Replacements in a nanobody against the phosphocarrier protein HPr

The target is the phosphocarrier protein HPr from Bacillota, in a sequence that may be one domain of it: MTQRTVTIKTSLDARQAAYFVQTASKFNSEIQVSVEDKKINAKSIMGTIALNMKEGQTATIFADGADEALAVEELAAVLC

The binder is a nanobody, numbered here sequentially from its first residue, and its starting sequence is: QVQLQESGGGLVQAGGSLRLSCAASGNTSSILVTGWYRQAPGKEREFVAGILVNGITDYADSVKGRFTISRDNAKNTVYLQMNSLKPEDTAVYYCAVLASSGRGRSLRFSYWGQGTQVTVSS

Structure prediction before any mutation:
Amino acid sequence: MTQRTVTIKTSLDARQAAYFVQTASKFNSEIQVSVEDKKINAKSIMGTIALNMKEGQTATIFADGADEALAVEELAAVLC
Amino acid sequence: QVQLQESGGGLVQAGGSLRLSCAASGNTSSILVTGWYRQAPGKEREFVAGILVNGITDYADSVKGRFTISRDNAKNTVYLQMNSLKPEDTAVYYCAVLASSGRGRSLRFSYWGQGTQVTVSS
Repeated sequence: MTQRTVTIKTSLDARQAAYFVQTASKFNSEIQVSVEDKKINAKSIMGTIALNMKEGQTATIFADGADEALAVEELAAVLC
Repeated sequence: QVQLQESGGGLVQAGGSLRLSCAASGNTSSILVTGWYRQAPGKEREFVAGILVNGITDYADSVKGRFTISRDNAKNTVYLQMNSLKPEDTAVYYCAVLASSGRGRSLRFSYWGQGTQVTVSS
């Protein structure tokens, strides 16, 4: 399992939230994202919407699987 | 400005099937997620299923394996195939859309249909 913490550079609008889910879905790893004590499945559109990621918040990306390192790297790049 | 029209609701026996349709019109290129929600009497509205513009689907646990969401891009129509229906599926079903907003940065379903009644008799 690997994790990475980033500061969100730009609040996610609907298009960017959809893109985040699309990006997460490319990977085999189980992926979760935590913001302000909410933790959700990054491959869930409803979970990602509920997270409501805003500029300046801290997000922690958790990935567990064969592609976990690439998963955290690419998802971090979407957020920062 | 997206308008949504649901159809396909009705009365069905337990174990039966229905297919709901949600036809979208207006600025349909702005649609990012189409979802189905339901509300039974005395209960809060709950998520049923959603489909992302790229085809990724999401389902409530209570309907997984029984309901299938799909989309026909040529018709701007999203379908909810409901199989193995149970009395507890009885509700008003709403189609809703999360669209890219030209002004807002909000992540909320902004456009809703009028709802269609589904009644499953035992």

Every structure and outcome described here is computed; nothing has been measured in the laboratory.

The first step is L32Y, in CDR1, and it is predicted to be advantageous. In the starting design, L32 lies against A14 and R15 on a helix of the target. Y32 keeps both neighbors and reaches A18 on the same helix, while the binder's F109 also comes to touch I49. A plausible reason is that the larger aromatic side chain covers more of this helix than leucine does. Y32 is carried forward, and the design that holds it becomes the incumbent.

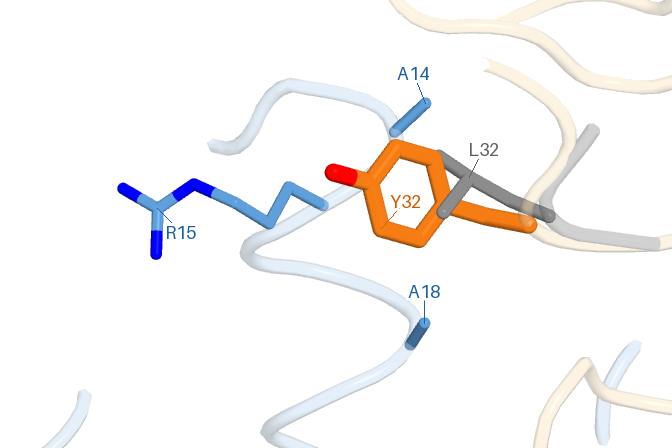
L32Y beside target residues A14, R15 and A18, with the old side chain in gray, the new one in orange and the target in blue. Each close-up shows one of several predicted models, with close polar atoms joined by dashes; the description keeps to bonds found in a majority of the models.

The next step is I51V, in CDR2, and it is predicted to be tolerated, with no real change from the incumbent. I51 has only a marginal contact with the target's I45, and V51 has the same. Valine is a slightly smaller side chain of the same nonpolar kind, so little is likely to change at such a lightly used position. The incumbent keeps I51.

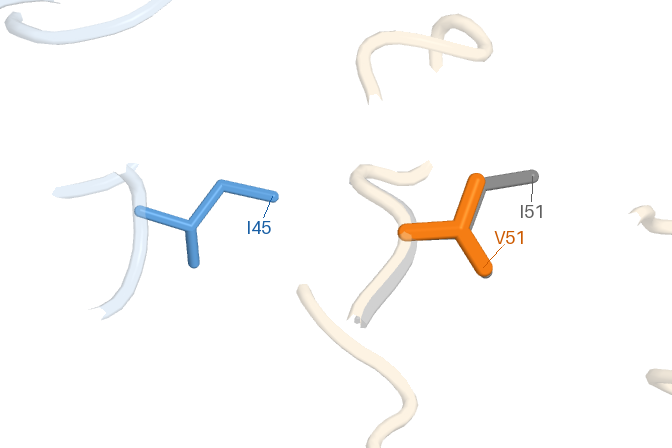
I51V beside target residue I45.

S106N, in CDR3, is also predicted to be tolerated. S106 lies at the edge of two target loop residues, N52 and K54, with only slight contact. N106 forms hydrogen bonds with both, yet the design ranks level with the incumbent. Perhaps these polar contacts at the edge merely replace contacts with water, which would leave little net gain. S106 stays.

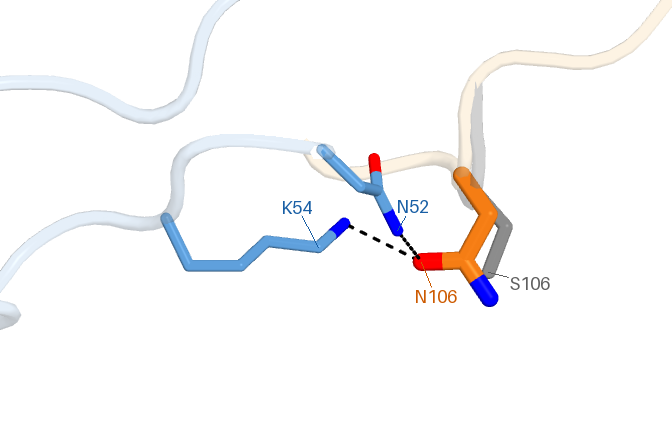
S106N beside target residues N52 and K54.

Three CDR2 replacements come together in the next step, I51N + L52F + I56F, and the combination is predicted to be strongly damaging. In the incumbent, L52 sits among A18, V21 and I45 of the target, I56 rests on Q22, and I51 is marginal. For the triple variant the model gives no reliable placement on the target, so no new contacts can be read. Two bulky phenylalanines may be too much for this surface, but the step cannot say which replacement does the harm. None is kept.

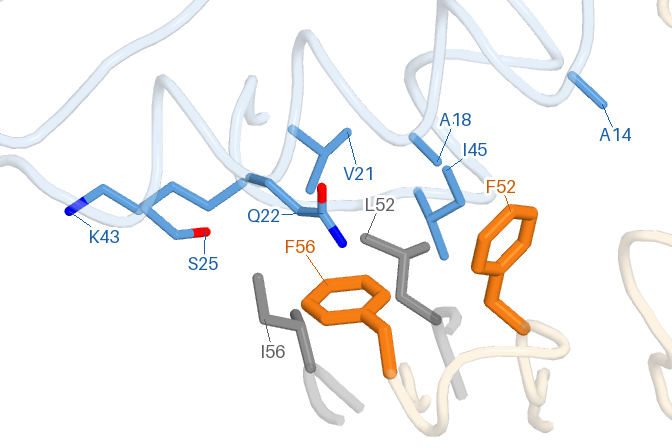
L52F and I56F beside target residues A14, A18, V21, Q22, S25, K43 and I45.

The step F109W, in CDR3, is predicted to be tolerated. F109 touches M46 and I49 on a target helix; W109 keeps I49 but gives up M46. Elsewhere, D58 of the binder gains contact with S44 of the target, while L107 loses A14. One aromatic side chain replaces another, which may be why these small exchanges roughly balance. F109 remains in the incumbent.

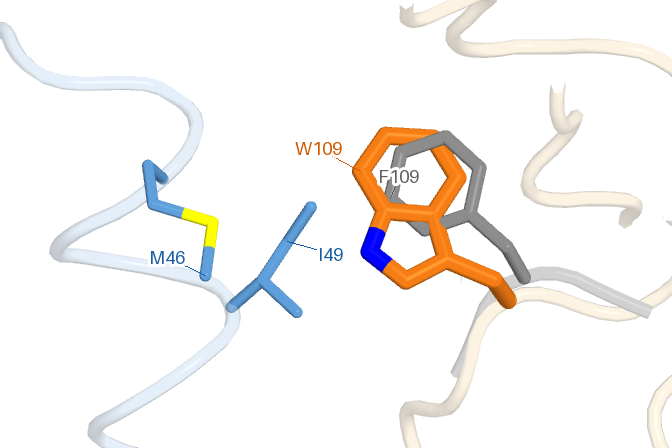
F109W beside target residues M46 and I49.

L52T returns to the middle of CDR2 and is predicted to be advantageous. L52 touches A18, V21 and I45; the shorter, more polar T52 keeps A18 and I45 but not V21. The binder's I56 takes up contact with V21, and D58 gains one with S44, while Y32 loses A18. The contacts are mixed and do not fully explain the gain, though a smaller side chain may let its neighbors settle better. T52 is carried forward in a new incumbent.

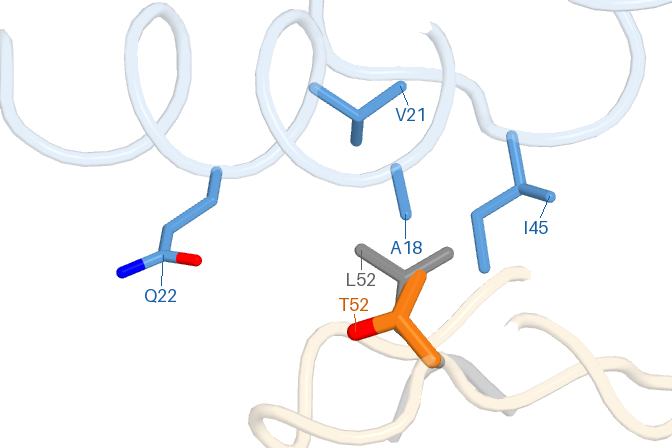
L52T beside target residues A18, V21, Q22 and I45.

With I51R, a long, charged side chain takes the place of a nonpolar one in CDR2, and the replacement is predicted to be tolerated. I51 only grazes the target's I45, and so does R51. A position with so little contact probably has room for a side chain of quite different character. The incumbent is unchanged and still carries I51.

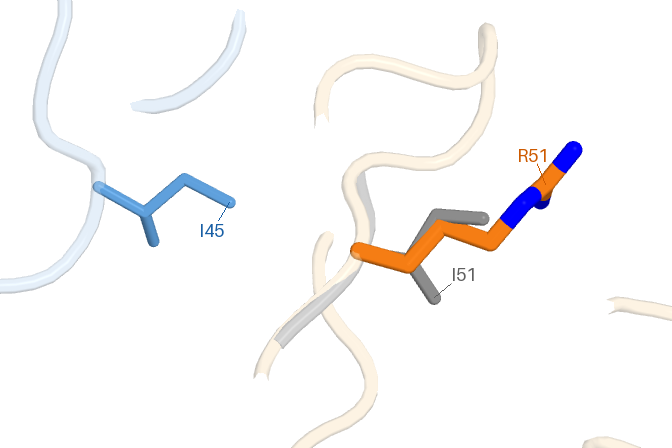
I51R beside target residue I45.

The step L98R, in CDR3, is predicted to be strongly damaging. L98 rests on A14 and I49, which lie on two helices of the target. With R98 the model no longer places the binder reliably, so there are no new contacts to compare. The likely reason is that a positive charge is costly to bury between nonpolar neighbors. L98 stays.

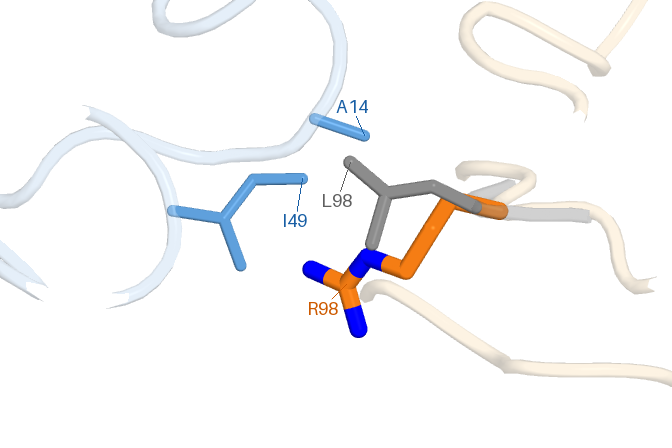
L98R, laid onto the incumbent's pose, beside target residues A14 and I49.

Y32N, in CDR1, is predicted to be strongly damaging. Both Y32 and N32 touch A14 and R15 of the target, so the list of contacts does not show the loss. Asparagine is smaller, polar and not aromatic, and it probably covers these residues much less fully than tyrosine. The incumbent retains Y32.

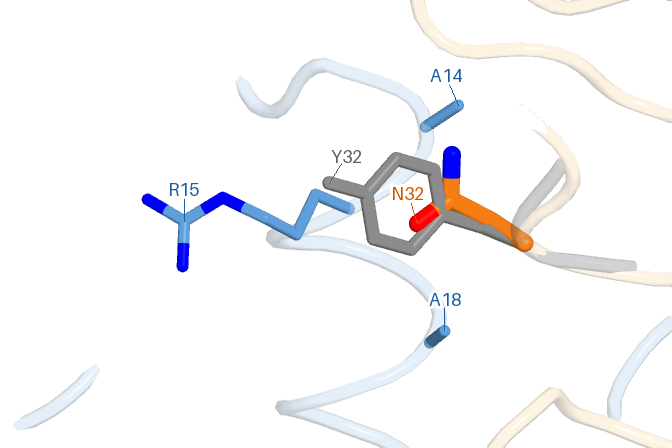
Y32N beside target residues A14, R15 and A18.

I56V, toward the end of CDR2, is predicted to be advantageous. I56 touches V21, Q22 and S25 along a target helix, and V56 keeps only Q22 and S25. In exchange, T52 of the binder forms a hydrogen bond with Q22 and lies against it, though it leaves A18, and N54 loses its own hydrogen bond to Q22. The slightly smaller valine may give T52 room to engage Q22. V56 is carried forward, alongside Y32 and T52.

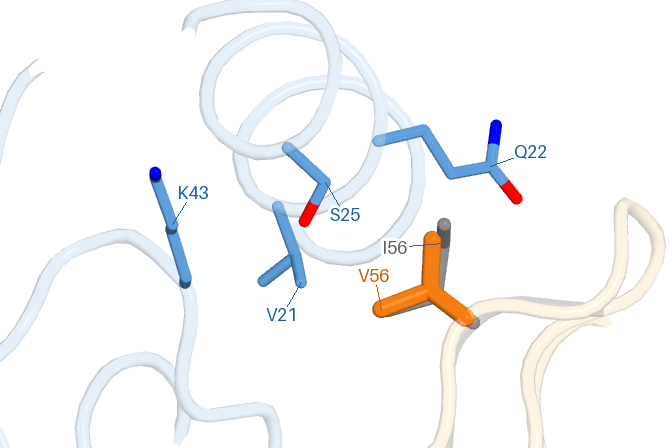
I56V beside target residues V21, Q22, S25 and K43.

R105S, in CDR3, is predicted to be tolerated. R105 has only a faint contact with K54 of the target, and S105 has no steady contact at all. Since arginine and lysine both carry positive charge, giving up that contact probably costs little. R105 stays in the incumbent.

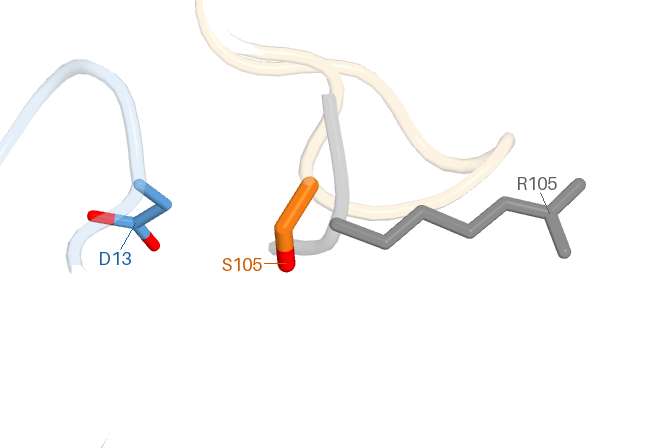
R105S beside target residue D13.

The step T52R, in CDR2, is predicted to be strongly damaging. T52 now forms a hydrogen bond with Q22 of the target and touches both Q22 and I45. With R52, no dependable placement on the target remains, so its contacts cannot be described. Arginine is much longer than threonine and charged, and it probably does not fit where the smaller side chain does. T52 is retained.

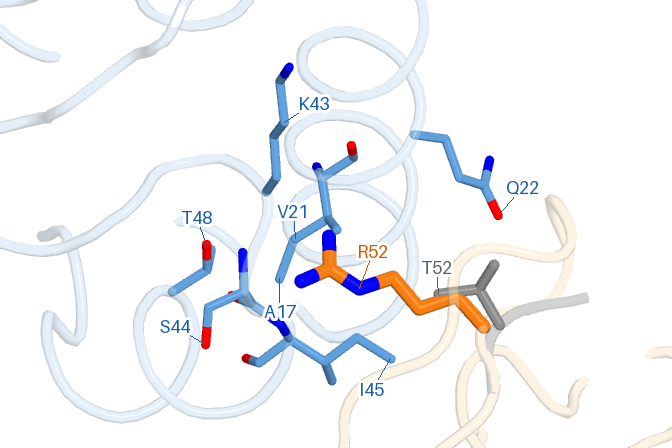
T52R, laid onto the incumbent's pose, beside target residues A17, V21, Q22, K43, S44, I45 and T48.

I51V + N54L + S110N joins two replacements in CDR2 to one in CDR3, and the combination is predicted to be advantageous. V51 keeps the marginal contact with I45 that I51 had. N54 rests on Q22 of the target; L54 does too, and its backbone adds a hydrogen bond to Q22. Position 110 has no steady target contact before or after. I51V made no real difference when tried alone on an earlier incumbent, so N54L is a natural candidate for the gain, but nothing here isolates it. All three are carried forward.

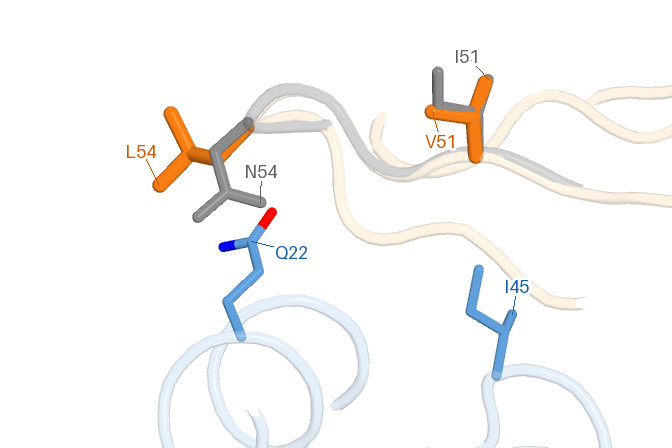
N54L and I51V beside target residues Q22 and I45.

T52I, in CDR2, is predicted to be strongly damaging. T52 touches Q22 and I45 and has a hydrogen bond with Q22. I52 touches both residues and A18 as well, but that hydrogen bond is gone, as is the one from the backbone of L54 to Q22. Isoleucine has no polar group to offer glutamine, which may outweigh the extra nonpolar contact. T52 stays.

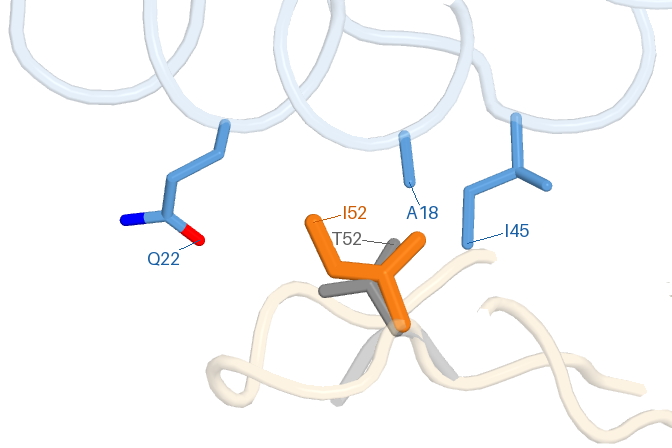
T52I beside target residues A18, Q22 and I45.

The step L54H + S106D + F109V, with one replacement in CDR2 and two in CDR3, is predicted to be strongly damaging. H54 touches A18 and Q22 but lacks the backbone hydrogen bond of L54. D106 forms a salt bridge with K54 of the target, where S106 had no steady contact. V109 loses both M46 and I49, although the binder's Y37 picks up M46, and T52 loses its contacts with Q22. Losing the aromatic side chain at 109 may matter most, but the three effects cannot be separated. None is kept.

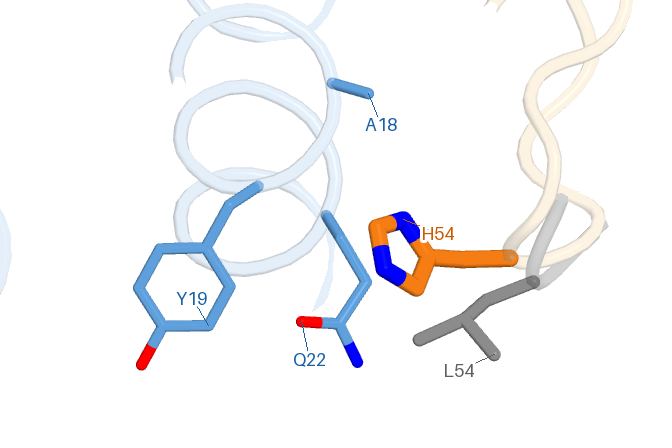
L54H beside target residues A18, Y19 and Q22.

Y32K, in CDR1, is predicted to be strongly damaging. K32 still touches A14 and R15, as Y32 does, but it brings a positive charge close to the positively charged R15. Farther off, T52 loses its contacts with Q22, and L54 loses its backbone hydrogen bond to the same residue. Repulsion between like charges, added to the loss of the aromatic ring, is a reasonable explanation. The incumbent keeps Y32.

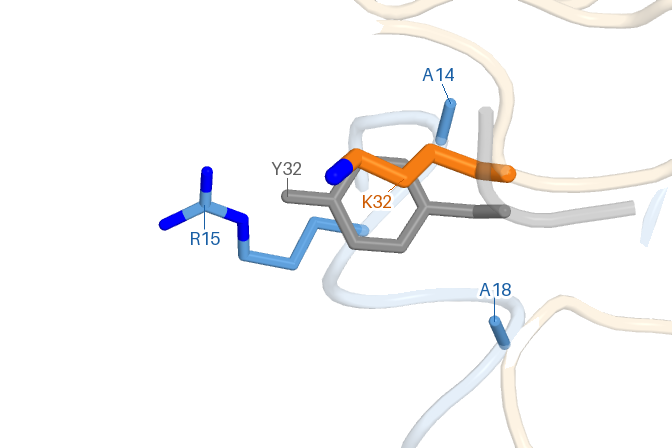
Y32K beside target residues A14, R15 and A18.

L107P, in CDR3, is predicted to be tolerated. L107 sits among D13, A14, A17 and I49 of the target, and P107 keeps all of these but A14. Meanwhile S106 of the binder gains hydrogen bonds with N52 and K54. Proline is also nonpolar, so it probably preserves most of what leucine provides. L107 remains.

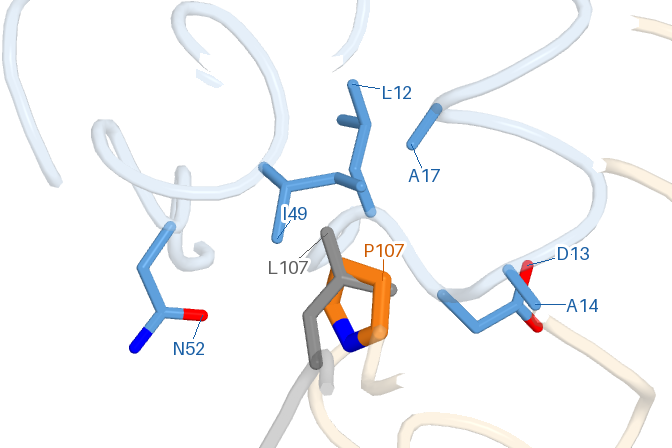
L107P beside target residues L12, D13, A14, A17, I49 and N52.

Y32E, again in CDR1, is predicted to be damaging, by a plain rather than a large margin. E32 touches A14 and R15 as Y32 does, and it forms a salt bridge with R15. Even this favorable pairing of charges does not appear to make up for the missing aromatic ring. Y32 stays in place.

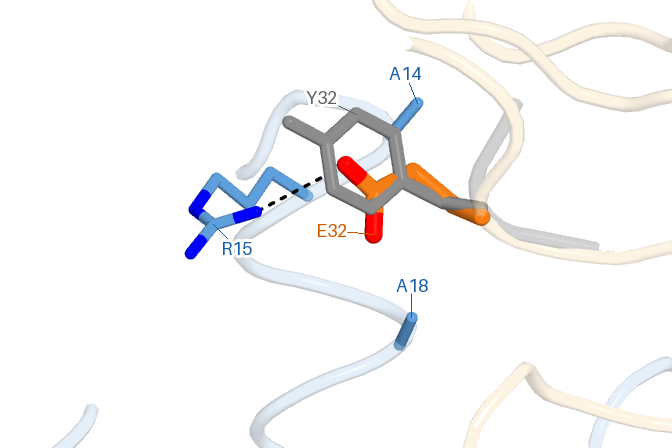
Y32E beside target residues A14, R15 and A18.

L98K, in CDR3, is predicted to be strongly damaging. L98 rests on A14 and I49, and with K98 the model finds no trustworthy placement from which to read contacts. As with arginine at this position, a positive charge is probably unwelcome among nonpolar neighbors. L98 is retained.

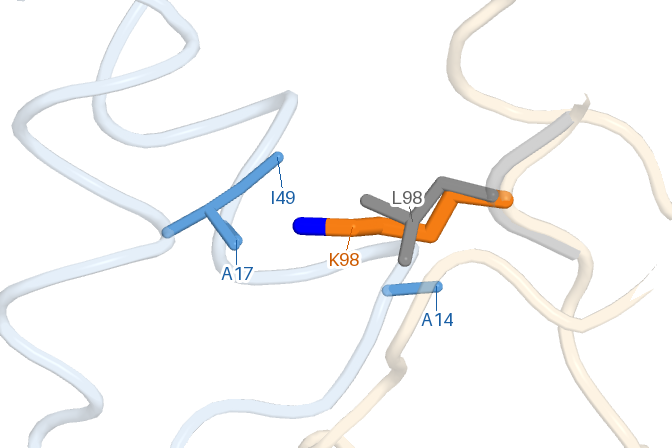
L98K, laid onto the incumbent's pose, beside target residues A14, A17 and I49.

The overall best is therefore the design that carries L32Y, I51V, L52T, N54L, I56V and S110N, predicted to be far better than the start: QVQLQESGGGLVQAGGSLRLSCAASGNTSSIYVTGWYRQAPGKEREFVAGVTVLGVTDYADSVKGRFTISRDNAKNTVYLQMNSLKPEDTAVYYCAVLASSGRGRSLRFNYWGQGTQVTVSS

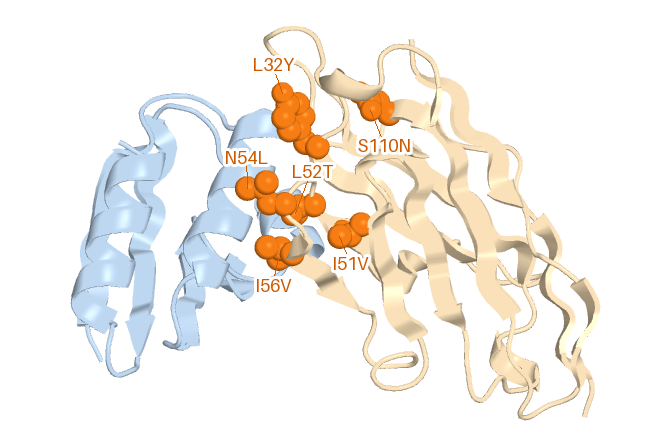
The whole final complex, with the target in pale blue, the binder in pale orange and the side chains that differ from the start as orange spheres.

Taken together, the predictions favor a binder that lays a mostly nonpolar surface across the target's two helices and makes a few well-placed polar contacts. Position 32 favors tyrosine against A14 and R15: leucine ranks lower, and asparagine, lysine and glutamate are all damaging, even with glutamate's salt bridge. Position 98 favors leucine against A14 and I49, and neither positively charged replacement is accepted.

Position 52 favors threonine, small and able to form a hydrogen bond with Q22. Leucine ranks below it, and isoleucine and arginine are strongly damaging. At position 56, valine is preferred to isoleucine. Phenylalanine at 52 and 56 appears only in a failed combination, so its harm at either position is likely but unproven. Leucine at 54 comes with a favorable group, and its own share is unknown.

Position 109 accepts phenylalanine or tryptophan; valine fails there only alongside other replacements. Position 107 accepts leucine or proline. Positions 51, 105 and 106, at the margin, tolerate several single replacements and offer little to gain. D58, never varied, holds S44 and the backbone of I45 and M46 through hydrogen bonds, so it seems sensible to keep it. Above all, the predictions advise against placing charge at 32, 52 or 98, and against counting a new salt bridge or hydrogen bond as a gain when it costs a well-fitted side chain.